Nanobody against the iron oxygenase ferredoxin subunit: what each replacement does at the interface

These are the two sequences, with residues numbered sequentially along each chain.

Target, a non-heme iron oxygenase ferredoxin subunit from a Chloroflexaceae bacterium: MSPVRVASVADVPEGSAHTVEVNGHTIVIVHAGGAFYALDNTCSHADASLGEGEVDSDEMTIECPLHGSLFSLETGKPRTLPAYEPVATYPVTIENGELFVEYSD

Starting nanobody (VHH): QVQLQESGGGLVQAGGSLRLSCAGSGRFSDAQTIAWFRQAPGKEREFVSSIIREISKPVYRDSVKGRFTIARDNAANAVYLQMNSLKPEDTAVYYCAAILSIPLRTYWGQGTQVTVSS

Folding the sequences together gives this model.
């Protein structure tokens, strides 16, 4: 598996989320607290886009816009109901101002 | 695999200054981001400032913008937070965090107390 370039750092401002397609799968890139995270875009509880949710840089979470469950950016685990199953997370690296995701599957 | 040691906290009068240091070992130099968070008694932890390793770009919480400055010293494996014009509401334990991409993990220091008296 090879890292896939998904965006530039400039495309994802602090406190924002940016969705991308990698091999037919939709992944959300989140910039929170100056760090970048990548997660599956589909909420584990419902067919909703996490990329449309609120980013919280204090708690390092993203909120599912449909049901309000908060997901940890680091682990993909939900912190609040109704979701109780995690979403997948992927490593993000930065090279020369470009974001790369190590996607496998 | 990362050890972090904060220093530079203390008691200061409102309007004063402090400089926090975060010294790291191990994979500290591999971190995507070094960040400062703070937590006051009875309150939720909050993000303060960070710096992205690859582009040395600082980020600040709005309430500290213009008063705090983050900088890094790659040779010393350290990050500093210069805190000016301190206010009582800045009173908290300040934590340094190293956010690694591979493995995806955040390492935290033990914290340093900053107390701002009115």
């Amino acid at each position: 598996m090879s890292p896939v370039r998904v965006a530039s750092v400039a495309d994802v401002p602090e406190g924002s989320a940016h969705t991308v397609e990698v091999n037919g799968h939709t992944i959300v890139i989140v910039h929170a607290g100056g760090a970048f995270y990548a997660l599956d875009n589909t909420c584990s509880h419902a067919d909703a886009s996490l990329g449309e949710g609120e980013v919280d840089s204090d708690e390092m979470t993203i909120e599912c816009p449909l049901h309000g469950s908060l997901f940890s950016l680091e682990t993909g685990k939900p912190r609040t109901l109704p979701a109780y199953e995690p979403v997948a997370t992927y490593p993000v690296t930065i090279e020369n101002g470009e974001l790369f995701v190590e996607y496998s599957d | 695999q990362v050890q972090l040691q904060e220093s530079g906290g203390g008691l200061v009068q409102a309007g004063g200054s402090l400089r926090l240091s975060c010294a790291g070992s191990g994979r500290f130099s591999d971190a995507q981001t070094i960040a400062w968070f703070r937590q006051a008694p009875g309150k939720e932890r909050e993000f303060v400032s960070s710096i992205i390793r690859e582009i040395s770009k600082p980020v600040y919480r709005d309430s500290v913008k213009g008063r705090f400055t983050i900088a890094r010293d790659n040779a010393a494996n350290a990050v500093y937070l210069q805190m000016n014009s301190l206010k009582p509401e800045d009173t908290a334990v300040y934590y340094c965090a190293a956010i690694l991409s591979i493995p995806l993990r955040t390492y935290w220091g033990q914290g340093t107390q900053v107390t701002v008296s009115s």

All structures and binding outcomes here are computed, not measured, so real binding remains unknown.

In the starting model, the binder covers target strand residues Ala35 to Tyr37 and Val92 to Ile94, plus the loops around Gly33, Asp58 and Glu74. From CDR1, Gln32 and Thr33 reach Gly34 to Phe36 and Ile94. In CDR2, Ile52 sits over Gly34 and Phe36, and Val59 meets Glu14. In CDR3, Ile99 covers Ala35, Ser101 bonds to the backbone of Val92, Ile102 meets Thr93, and Thr106 bonds to Glu74. From the framework, Phe37 rests against Asp58 and Met60, while Arg61 forms a salt bridge with Asp58. Each variant below is compared with the current lead, which at first is this design.

1. The first variant combines S50A + I55L + I102K. Ser50 and Ile55, both in CDR2, make only light contact, with Gly33/Gly34 and Val9/Gly97 respectively; Ile102 in CDR3 lies against Thr93. The variant is predicted to bind far worse, and the lead stays. The model no longer places the binder reliably, so no new contacts can be read. A charged lysine probably suits Ile102's nonpolar spot poorly, but the three effects are not separated.

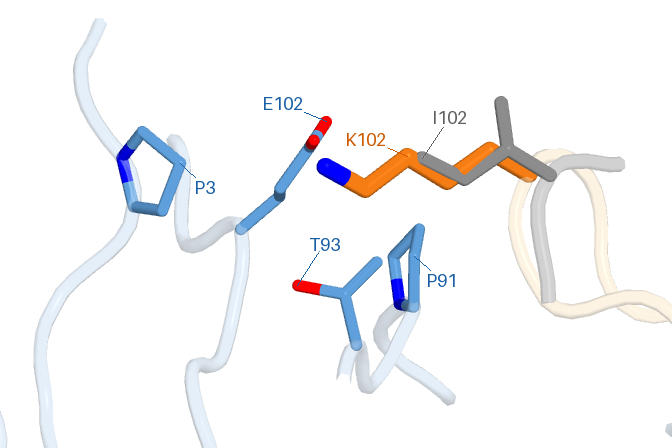
I102K laid onto the earlier design's pose, with the old side chain gray, the new one orange, and target residues Pro91, Thr93 and Glu102 among those in blue. These views use one predicted model apiece and draw its polar contacts as dashes; the text goes by what most predictions agree on, which may be fewer bonds.

2. Next come T33A + S50V + T106R. Thr33's side chain bonds to the backbone of Gly34 and touches Ala35, Ser50 grazes the glycines, and Thr106 bonds to Glu74 through both its backbone and its side chain. Predicted affinity falls sharply, so the lead is unchanged. Again there is no dependable placement. Alanine cannot make Thr33's side-chain hydrogen bond, a likely cost. Charge alone would not condemn an arginine near Glu74, so that part stays unexplained.

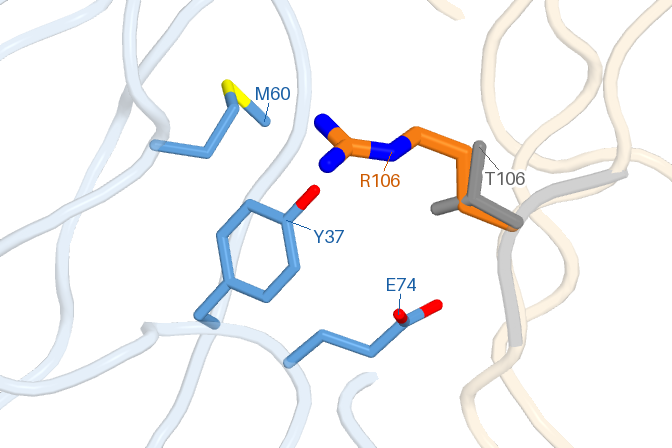
T106R laid onto the earlier design's pose, near target residues Tyr37, Met60 and Glu74.

3. This variant pairs V59L + S101L. Val59, at the end of CDR2, rests on Glu14; Ser101, in CDR3, uses its side chain to bond to the backbone of Val92. The pair is expected to hurt binding badly and is not kept. The binding position becomes uncertain. Leucine has no polar group to replace serine's hydrogen bond, which may matter here, though V59L is not tested alone.

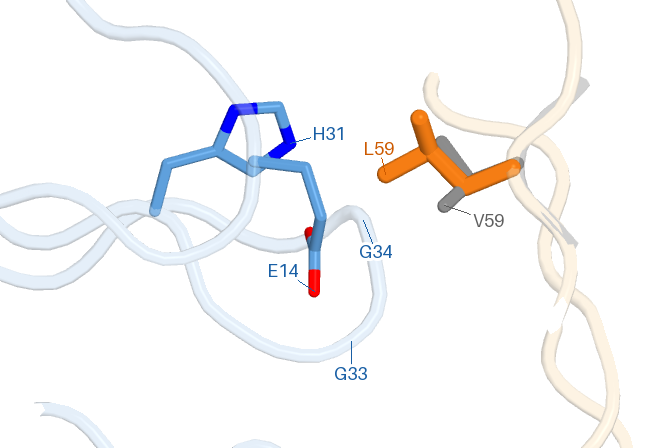
V59L laid onto the earlier design's pose, with target residues Glu14, His31, Gly33 and Gly34.

4. Here the replacements are S50L + I52T + L104F. Ser50 lightly meets Gly33 and Gly34, Ile52 covers Gly34 and Phe36, and Leu104 in CDR3 touches Tyr37 and Glu74. The variant ranks far lower, and the lead holds. No trustworthy interface remains to inspect. Threonine offers less nonpolar surface than isoleucine against Phe36, a plausible part of the loss.

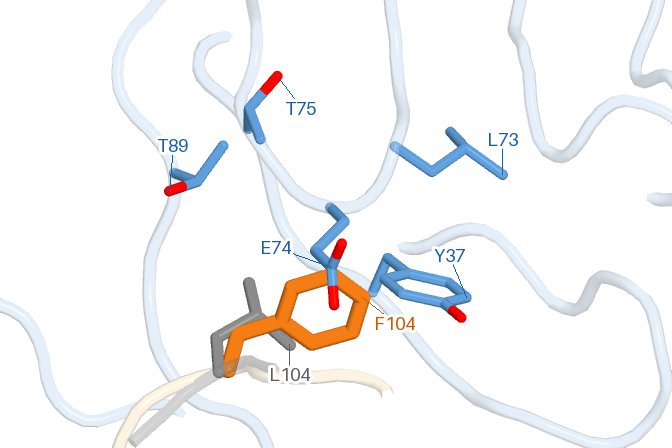
L104F laid onto the earlier design's pose, near target residues Tyr37, Glu74 and Thr89.

5. The set is A35S + K57S + R105K. Ala35, in CDR1, only brushes Gly33; Lys57 in CDR2 has no lasting target contact; Arg105 in CDR3 lightly meets Glu74. Together they are predicted to boost binding, and this variant becomes the current lead. Ser35 now bonds through its side chain to the backbone of Gly33, which alanine cannot do, so this may contribute. Ser57 still contacts nothing, and Lys105 keeps the light touch on Glu74. Phe47 gains Gly34 and Ile55 gains Phe36, while Gln32 loses its bond to Phe36's backbone and Ile52 loses Phe36.

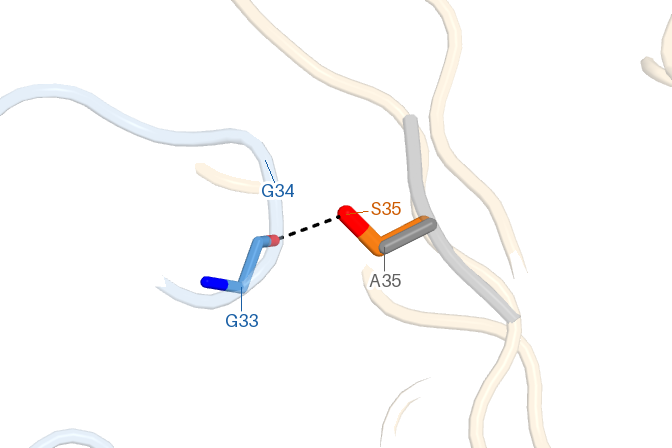
A35S beside target residues Gly33 and Gly34.

6. On that lead, the replacements are R53W + V59L + L104P. Arg53 in CDR2 has no steady partner, Val59 sits on Glu14, and Leu104 meets Tyr37 and Glu74. The variant ranks higher and is carried forward. Trp53 also lacks a target contact, Leu59 keeps Glu14, and Pro104 moves to Pro91. Gln32 regains Ala35 and Phe36, including the bond to Phe36's backbone. Against that, Ile52 loses Gly34, Glu54 loses Ile94 and Ile55 loses Val9. The renewed Gln32 contacts may help, but no single replacement can be credited.

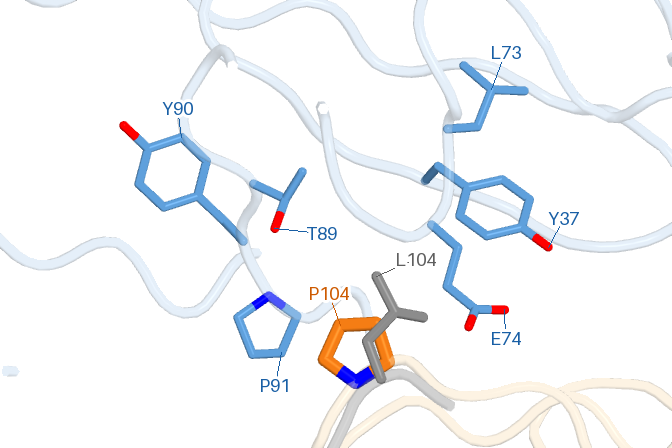
L104P near target residues Tyr37, Glu74 and Pro91.

7. S50R + I99S follow. Ser50 has a faint contact with Gly33 and Gly34, while Ile99 in CDR3 covers Ala35. Binding is predicted to be diminished severely, so the lead remains. The predicted placement is unreliable. Serine is smaller and more polar than isoleucine, so it probably covers Ala35 less well; arginine's share is unknown.

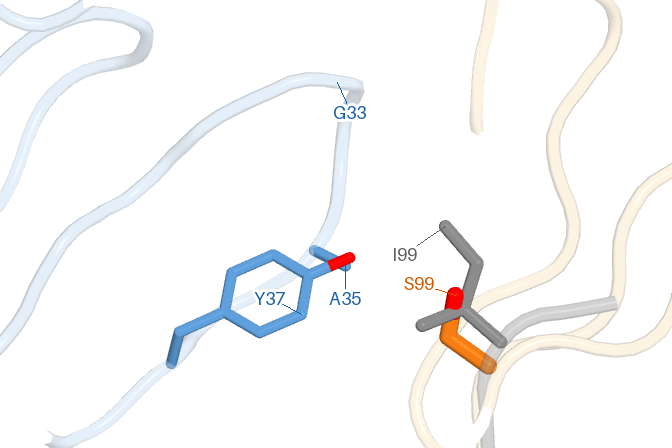
I99S near target residues Gly33, Ala35 and Tyr37.

8. This one carries S35L + E54R + I99K. Ser35 bonds to Gly33's backbone, Glu54 in CDR2 grazes Ile94, and Ile99 lies on Ala35. It is predicted to bind far worse and is dropped. Leu35 keeps only light contacts with Gly33, Ala35 and Met60, Arg54 still grazes Ile94, and Lys99 touches Ala35 and Tyr37. Ser50 and Leu59 gain Gly33, but Gln32 loses Ala35, Phe47 loses Gly34 and Trp108 loses Met60. Loss of serine's hydrogen bond is one likely cost.

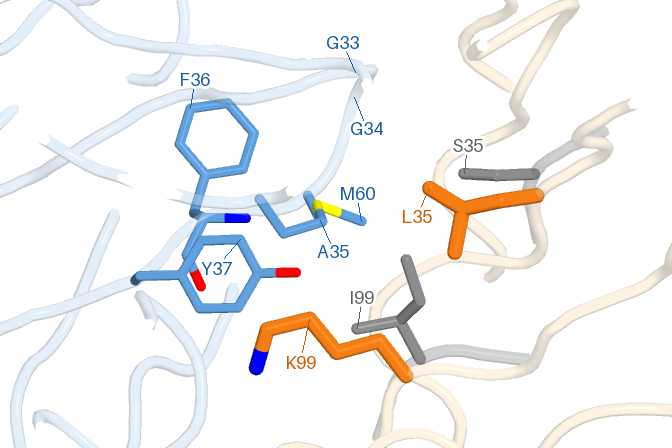
I99K and S35L among target residues Gly33, Ala35, Tyr37 and Met60.

9. Now Q32T + L59K + K105N. Gln32 contacts Ala35, Phe36 and Ile94 and bonds to the backbones of Phe36 and Val92; Leu59 rests on Glu14; Lys105 lightly meets Glu74. Predicted affinity drops heavily, leaving the lead in place. The new interface cannot be read with confidence. Threonine is shorter than glutamine and may not span the same contacts. Lysine's charge could suit Glu14, so L59K offers no simple explanation.

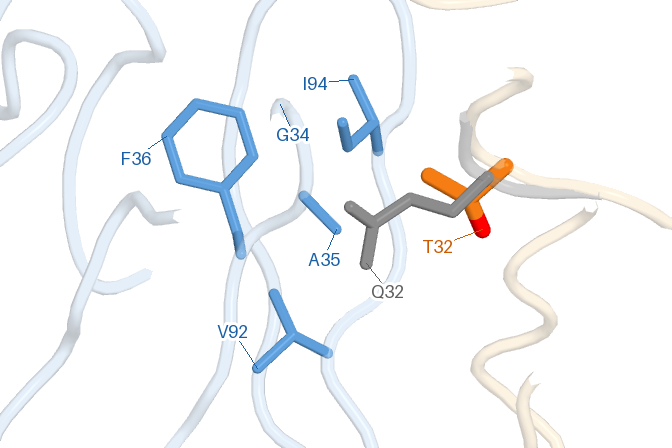
Q32T laid onto the earlier design's pose, with target residues Ala35, Phe36, Val92 and Ile94.

10. The replacements are L59V + P104M. Leu59 touches Glu14, and Pro104 touches Pro91. The pair is expected to help, and it becomes the current lead. Val59 keeps Glu14, while Met104 reaches both Tyr37 and Pro91. Phe37 gains Gly33, Phe47 gains Glu14 and Ser50 gains Gly34. Methionine's longer nonpolar side chain plausibly helps bridge Tyr37 and Pro91, though the shares of the two replacements are not isolated.

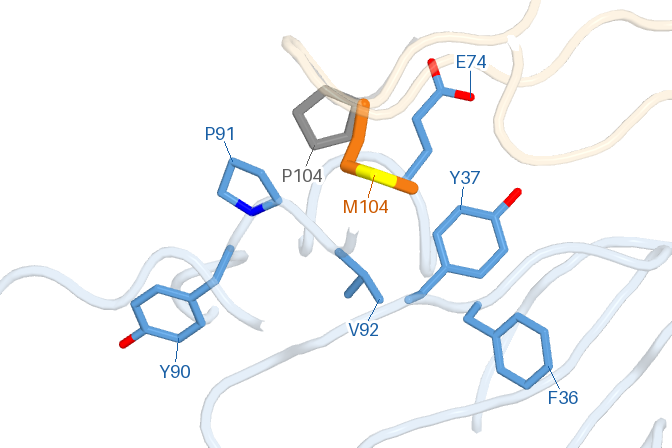
P104M near target residues Tyr37, Glu74 and Pro91.

11. Against this lead stand I52L + I99N + T106P. Ile52 covers Val9 and Phe36, Ile99 covers Ala35, and Thr106 makes backbone and side-chain hydrogen bonds to Glu74. The variant ranks far lower and goes no further. Leu52 and Asn99 keep their partners, but Pro106 only rests against Glu74, with both bonds gone. Gln32 shifts from Ala35 and Phe36 to Thr93 and Ile94's backbone, and Ile102 gains Pro91. The missing Glu74 bonds are a likely contributor.

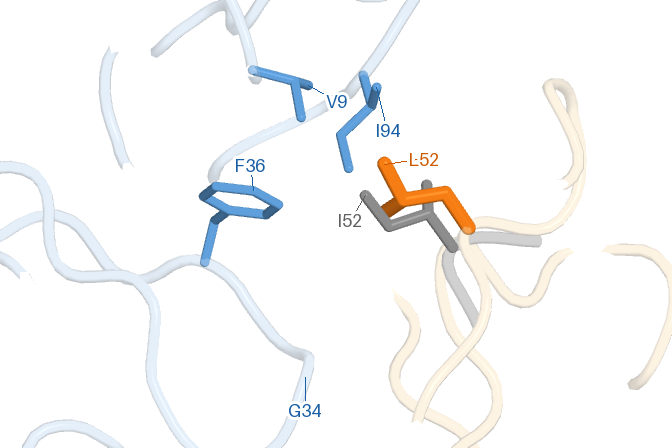
I52L near target residues Val9, Gly34, Phe36 and Ile94.

12. S35A + M104P + K105G come next. Ser35 bonds to Gly33's backbone, Met104 covers Tyr37 and Pro91, and Lys105 grazes Glu74. Binding is predicted to be plainly worse, so the lead stands. Ala35 only grazes Gly33, Pro104 has no steady contact, and Gly105 still skims Glu74. Phe37 loses Gly33 and Ile52 loses Val9. The lost serine bond and methionine contacts fit the decline.

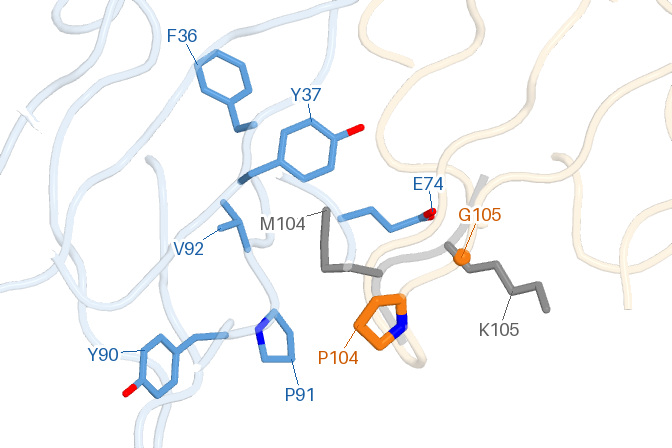
M104P and K105G near target residues Tyr37, Glu74 and Pro91.

13. Two polar positions change: S35H + S101H. Ser35's side chain bonds to the backbone of Gly33, and Ser101's to that of Val92. The change is expected to hurt binding strongly, and the lead is retained. The binder has no settled position in the model. Histidine can also form hydrogen bonds, so its larger size is a likelier problem than polarity.

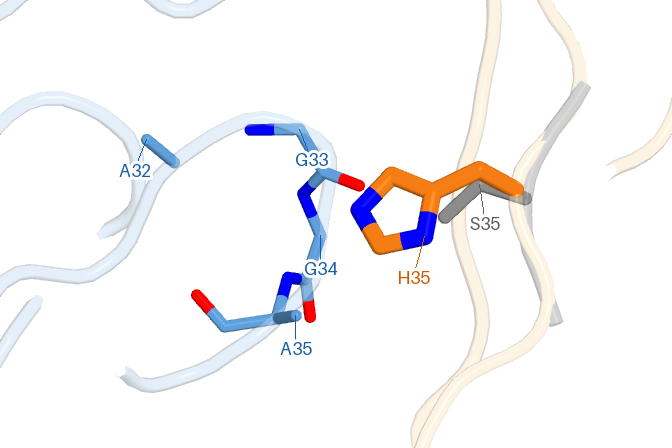
S35H laid onto the earlier design's pose, among target residues Ala32, Gly33, Gly34 and Ala35.

14. The trio is S101L + M104K + T106N. Ser101 bonds to Val92's backbone, Met104 meets Tyr37 and Pro91, and Thr106 is bonded to Glu74. Predicted affinity falls far below the lead, which is kept. No contact pattern is firm enough to interpret. Leucine cannot replace serine's hydrogen bond, and lysine puts a charge where methionine makes nonpolar contacts; either may contribute.

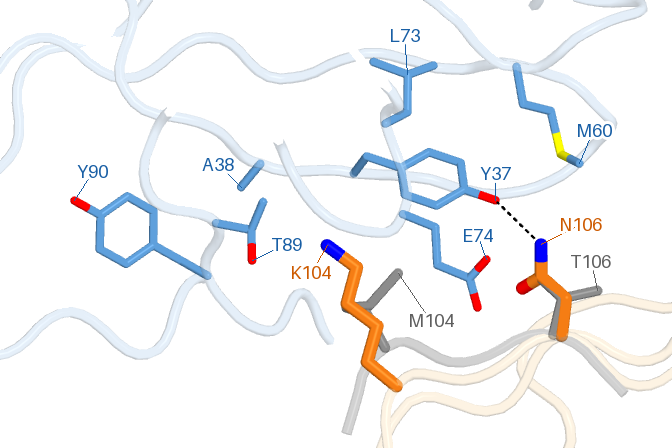
M104K and T106N near target residues Tyr37, Met60 and Glu74.

15. Consider S35W + S101N + I102Y. The two serines bond to the backbones of Gly33 and Val92, and Ile102 lies against Thr93. The variant is predicted to bind much worse and is set aside. Its placement is too uncertain to compare contacts. All three new side chains are larger than the old ones, so crowding is a reasonable suspicion, but not a demonstrated cause.

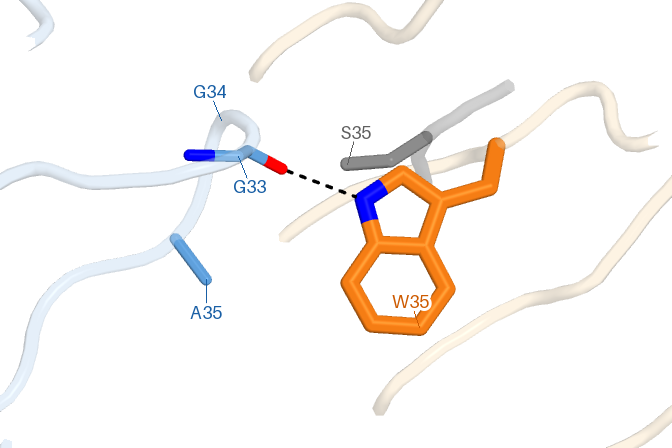
S35W beside target residues Gly33, Gly34 and Ala35.

16. T33S + I55F + I99S are introduced together. Thr33 bonds to Gly34's backbone and touches Gly34 and Ala35, Ile55 meets Gly97, and Ile99 covers Ala35. The variant ranks lower, and the lead does not change. Ser33 keeps the hydrogen bond but not the surrounding contact, Phe55 keeps Gly97, and Ser99 only skims Ala35 and Tyr37. Ile102 loses Thr93, and Thr106 loses its side-chain bond to Glu74. Reduced nonpolar contact from the smaller serines may explain part of this.

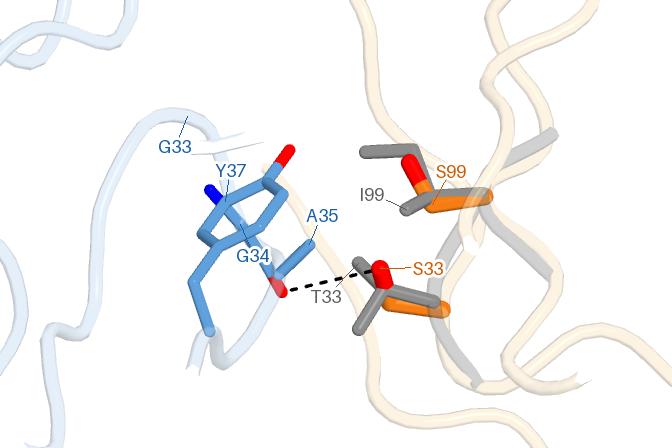
T33S and I99S near target residues Gly33, Gly34, Ala35 and Tyr37.

17. This variant has S50G + E54A + I99F. Ser50 touches Gly34, Glu54 touches Glu95 and bonds to Asn96's backbone, and Ile99 covers Ala35. Predicted binding is essentially level, so the lead is not replaced. Gly50 and Ala54 have no steady contact, while Phe99 reaches Ala35 and Tyr37. Ile102 gains Pro91, but Gln32 loses Ala35, Thr33 its bond to Gly34 and Ile55 its touch on Gly97. Phenylalanine's broad aromatic surface may offset some losses.

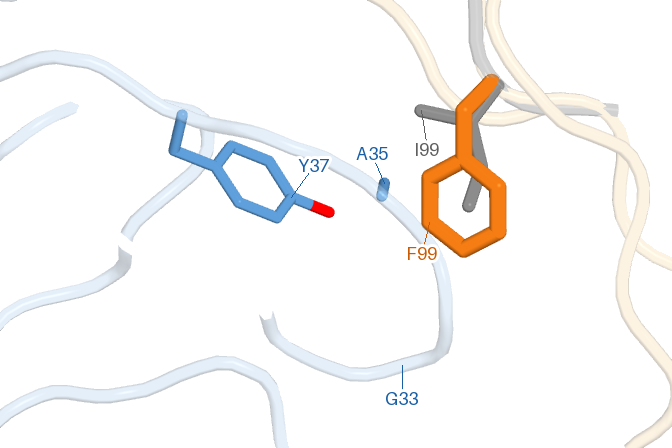
I99F near target residues Gly33, Ala35 and Tyr37.

18. T33S + S35A + K105G are the replacements. Thr33 bonds to Gly34's backbone and touches Ala35, Ser35 bonds to Gly33's backbone, and Lys105 grazes Glu74. They are predicted to diminish binding greatly, and the lead remains. Ser33 keeps its bond but loses the wider contact, while Ala35 and Gly105 make only slight contacts. Arg45 gains a bond to Asp58's backbone, yet Phe37 loses Asp58 and Met60, and Ile52 loses Val9. Alanine's inability to bond as Ser35 does is a likely part of the cost.

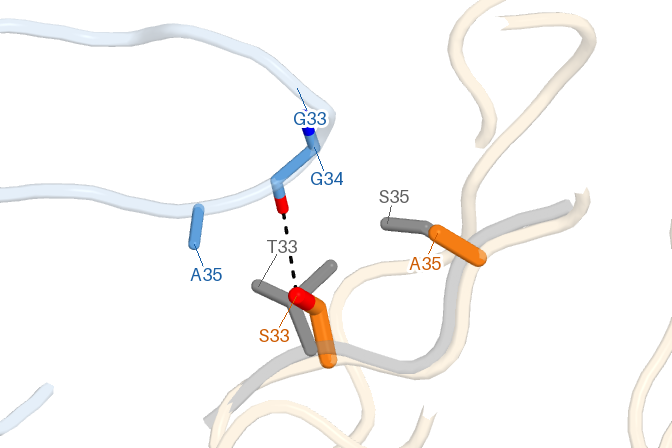
T33S and S35A beside target residues Gly33, Gly34 and Ala35.

19. Finally, Q32M + I52M + V59L. Gln32 touches Ala35, Phe36 and Ile94 and bonds to the backbones of Phe36 and Val92; Ile52 covers Val9 and Phe36; Val59 sits on Glu14. The variant is predicted to bind far worse than the lead. Met32 keeps nonpolar contacts but neither hydrogen bond, Met52 trades Val9 for Ile94, and Leu59 holds Glu14. Thr33 loses Ala35, Phe37 loses Gly33 and Phe47 loses Glu14. Methionine's inability to replace glutamine's hydrogen bonds probably matters.

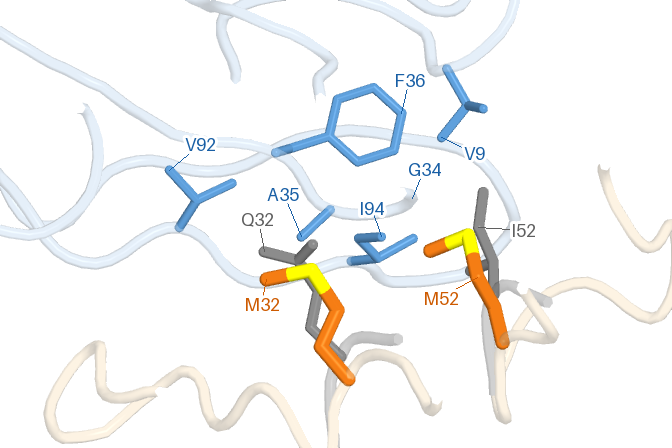
Q32M and I52M near target residues Val9, Ala35, Phe36, Val92 and Ile94.

The variant from paragraph 10 is therefore the overall best, predicted to bind far better than the start. It differs by A35S, R53W, K57S, L104M and R105K.

Final design: QVQLQESGGGLVQAGGSLRLSCAGSGRFSDAQTISWFRQAPGKEREFVSSIIWEISSPVYRDSVKGRFTIARDNAANAVYLQMNSLKPEDTAVYYCAAILSIPMKTYWGQGTQVTVSS

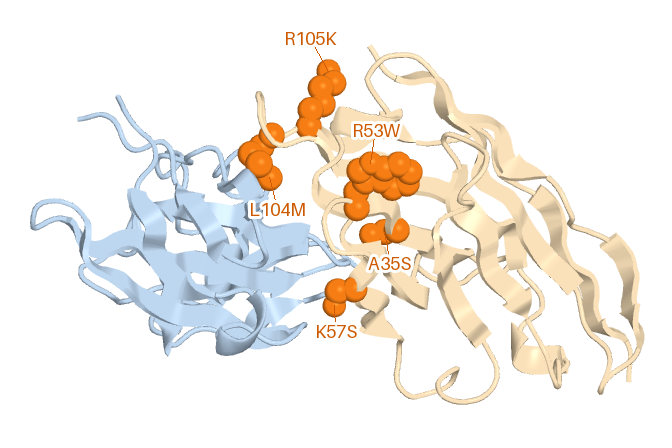
The whole final complex, with the target pale blue, the binder pale orange, and side chains that differ from the start shown as orange spheres.

What does this target want from a binder? The predictions favor small polar side chains that bond to its exposed backbone: Ser35 to Gly33, Thr33 to Gly34, and Ser101 to Val92. Every tested alternative at 35 and 101 ranks lower than the serine design it is compared with, though always alongside other replacements. Gln32 appears valuable for combining contact with Ala35, Phe36 and Ile94 with two backbone bonds; neither threonine nor methionine does as well in its variant.

Between these bonds, the predictions favor nonpolar side chains. Isoleucine suits 52, beside Val9 and Phe36, and 102, beside Thr93. At 99, isoleucine or possibly phenylalanine suits Ala35, whereas serine, asparagine and lysine all appear in weaker variants. Methionine at 104 spans Tyr37 and Pro91 in the best design; proline is tolerated in one background, and lysine appears only in a much weaker variant. Thr106 is best kept for its bonds to Glu74. Val59 is a sound choice beside Glu14, but leucine also occurs in an improved variant, so the preference is mild.

Avoid bulk at 35, and be wary of larger side chains at 50, where only glycine holds level. The acidic patches do not make every added positive charge useful, even though Arg61 pairs with Asp58. The contributions of Trp53, Ser57 and Lys105 remain unresolved, since the first two touch nothing steadily and the third only grazes Glu74.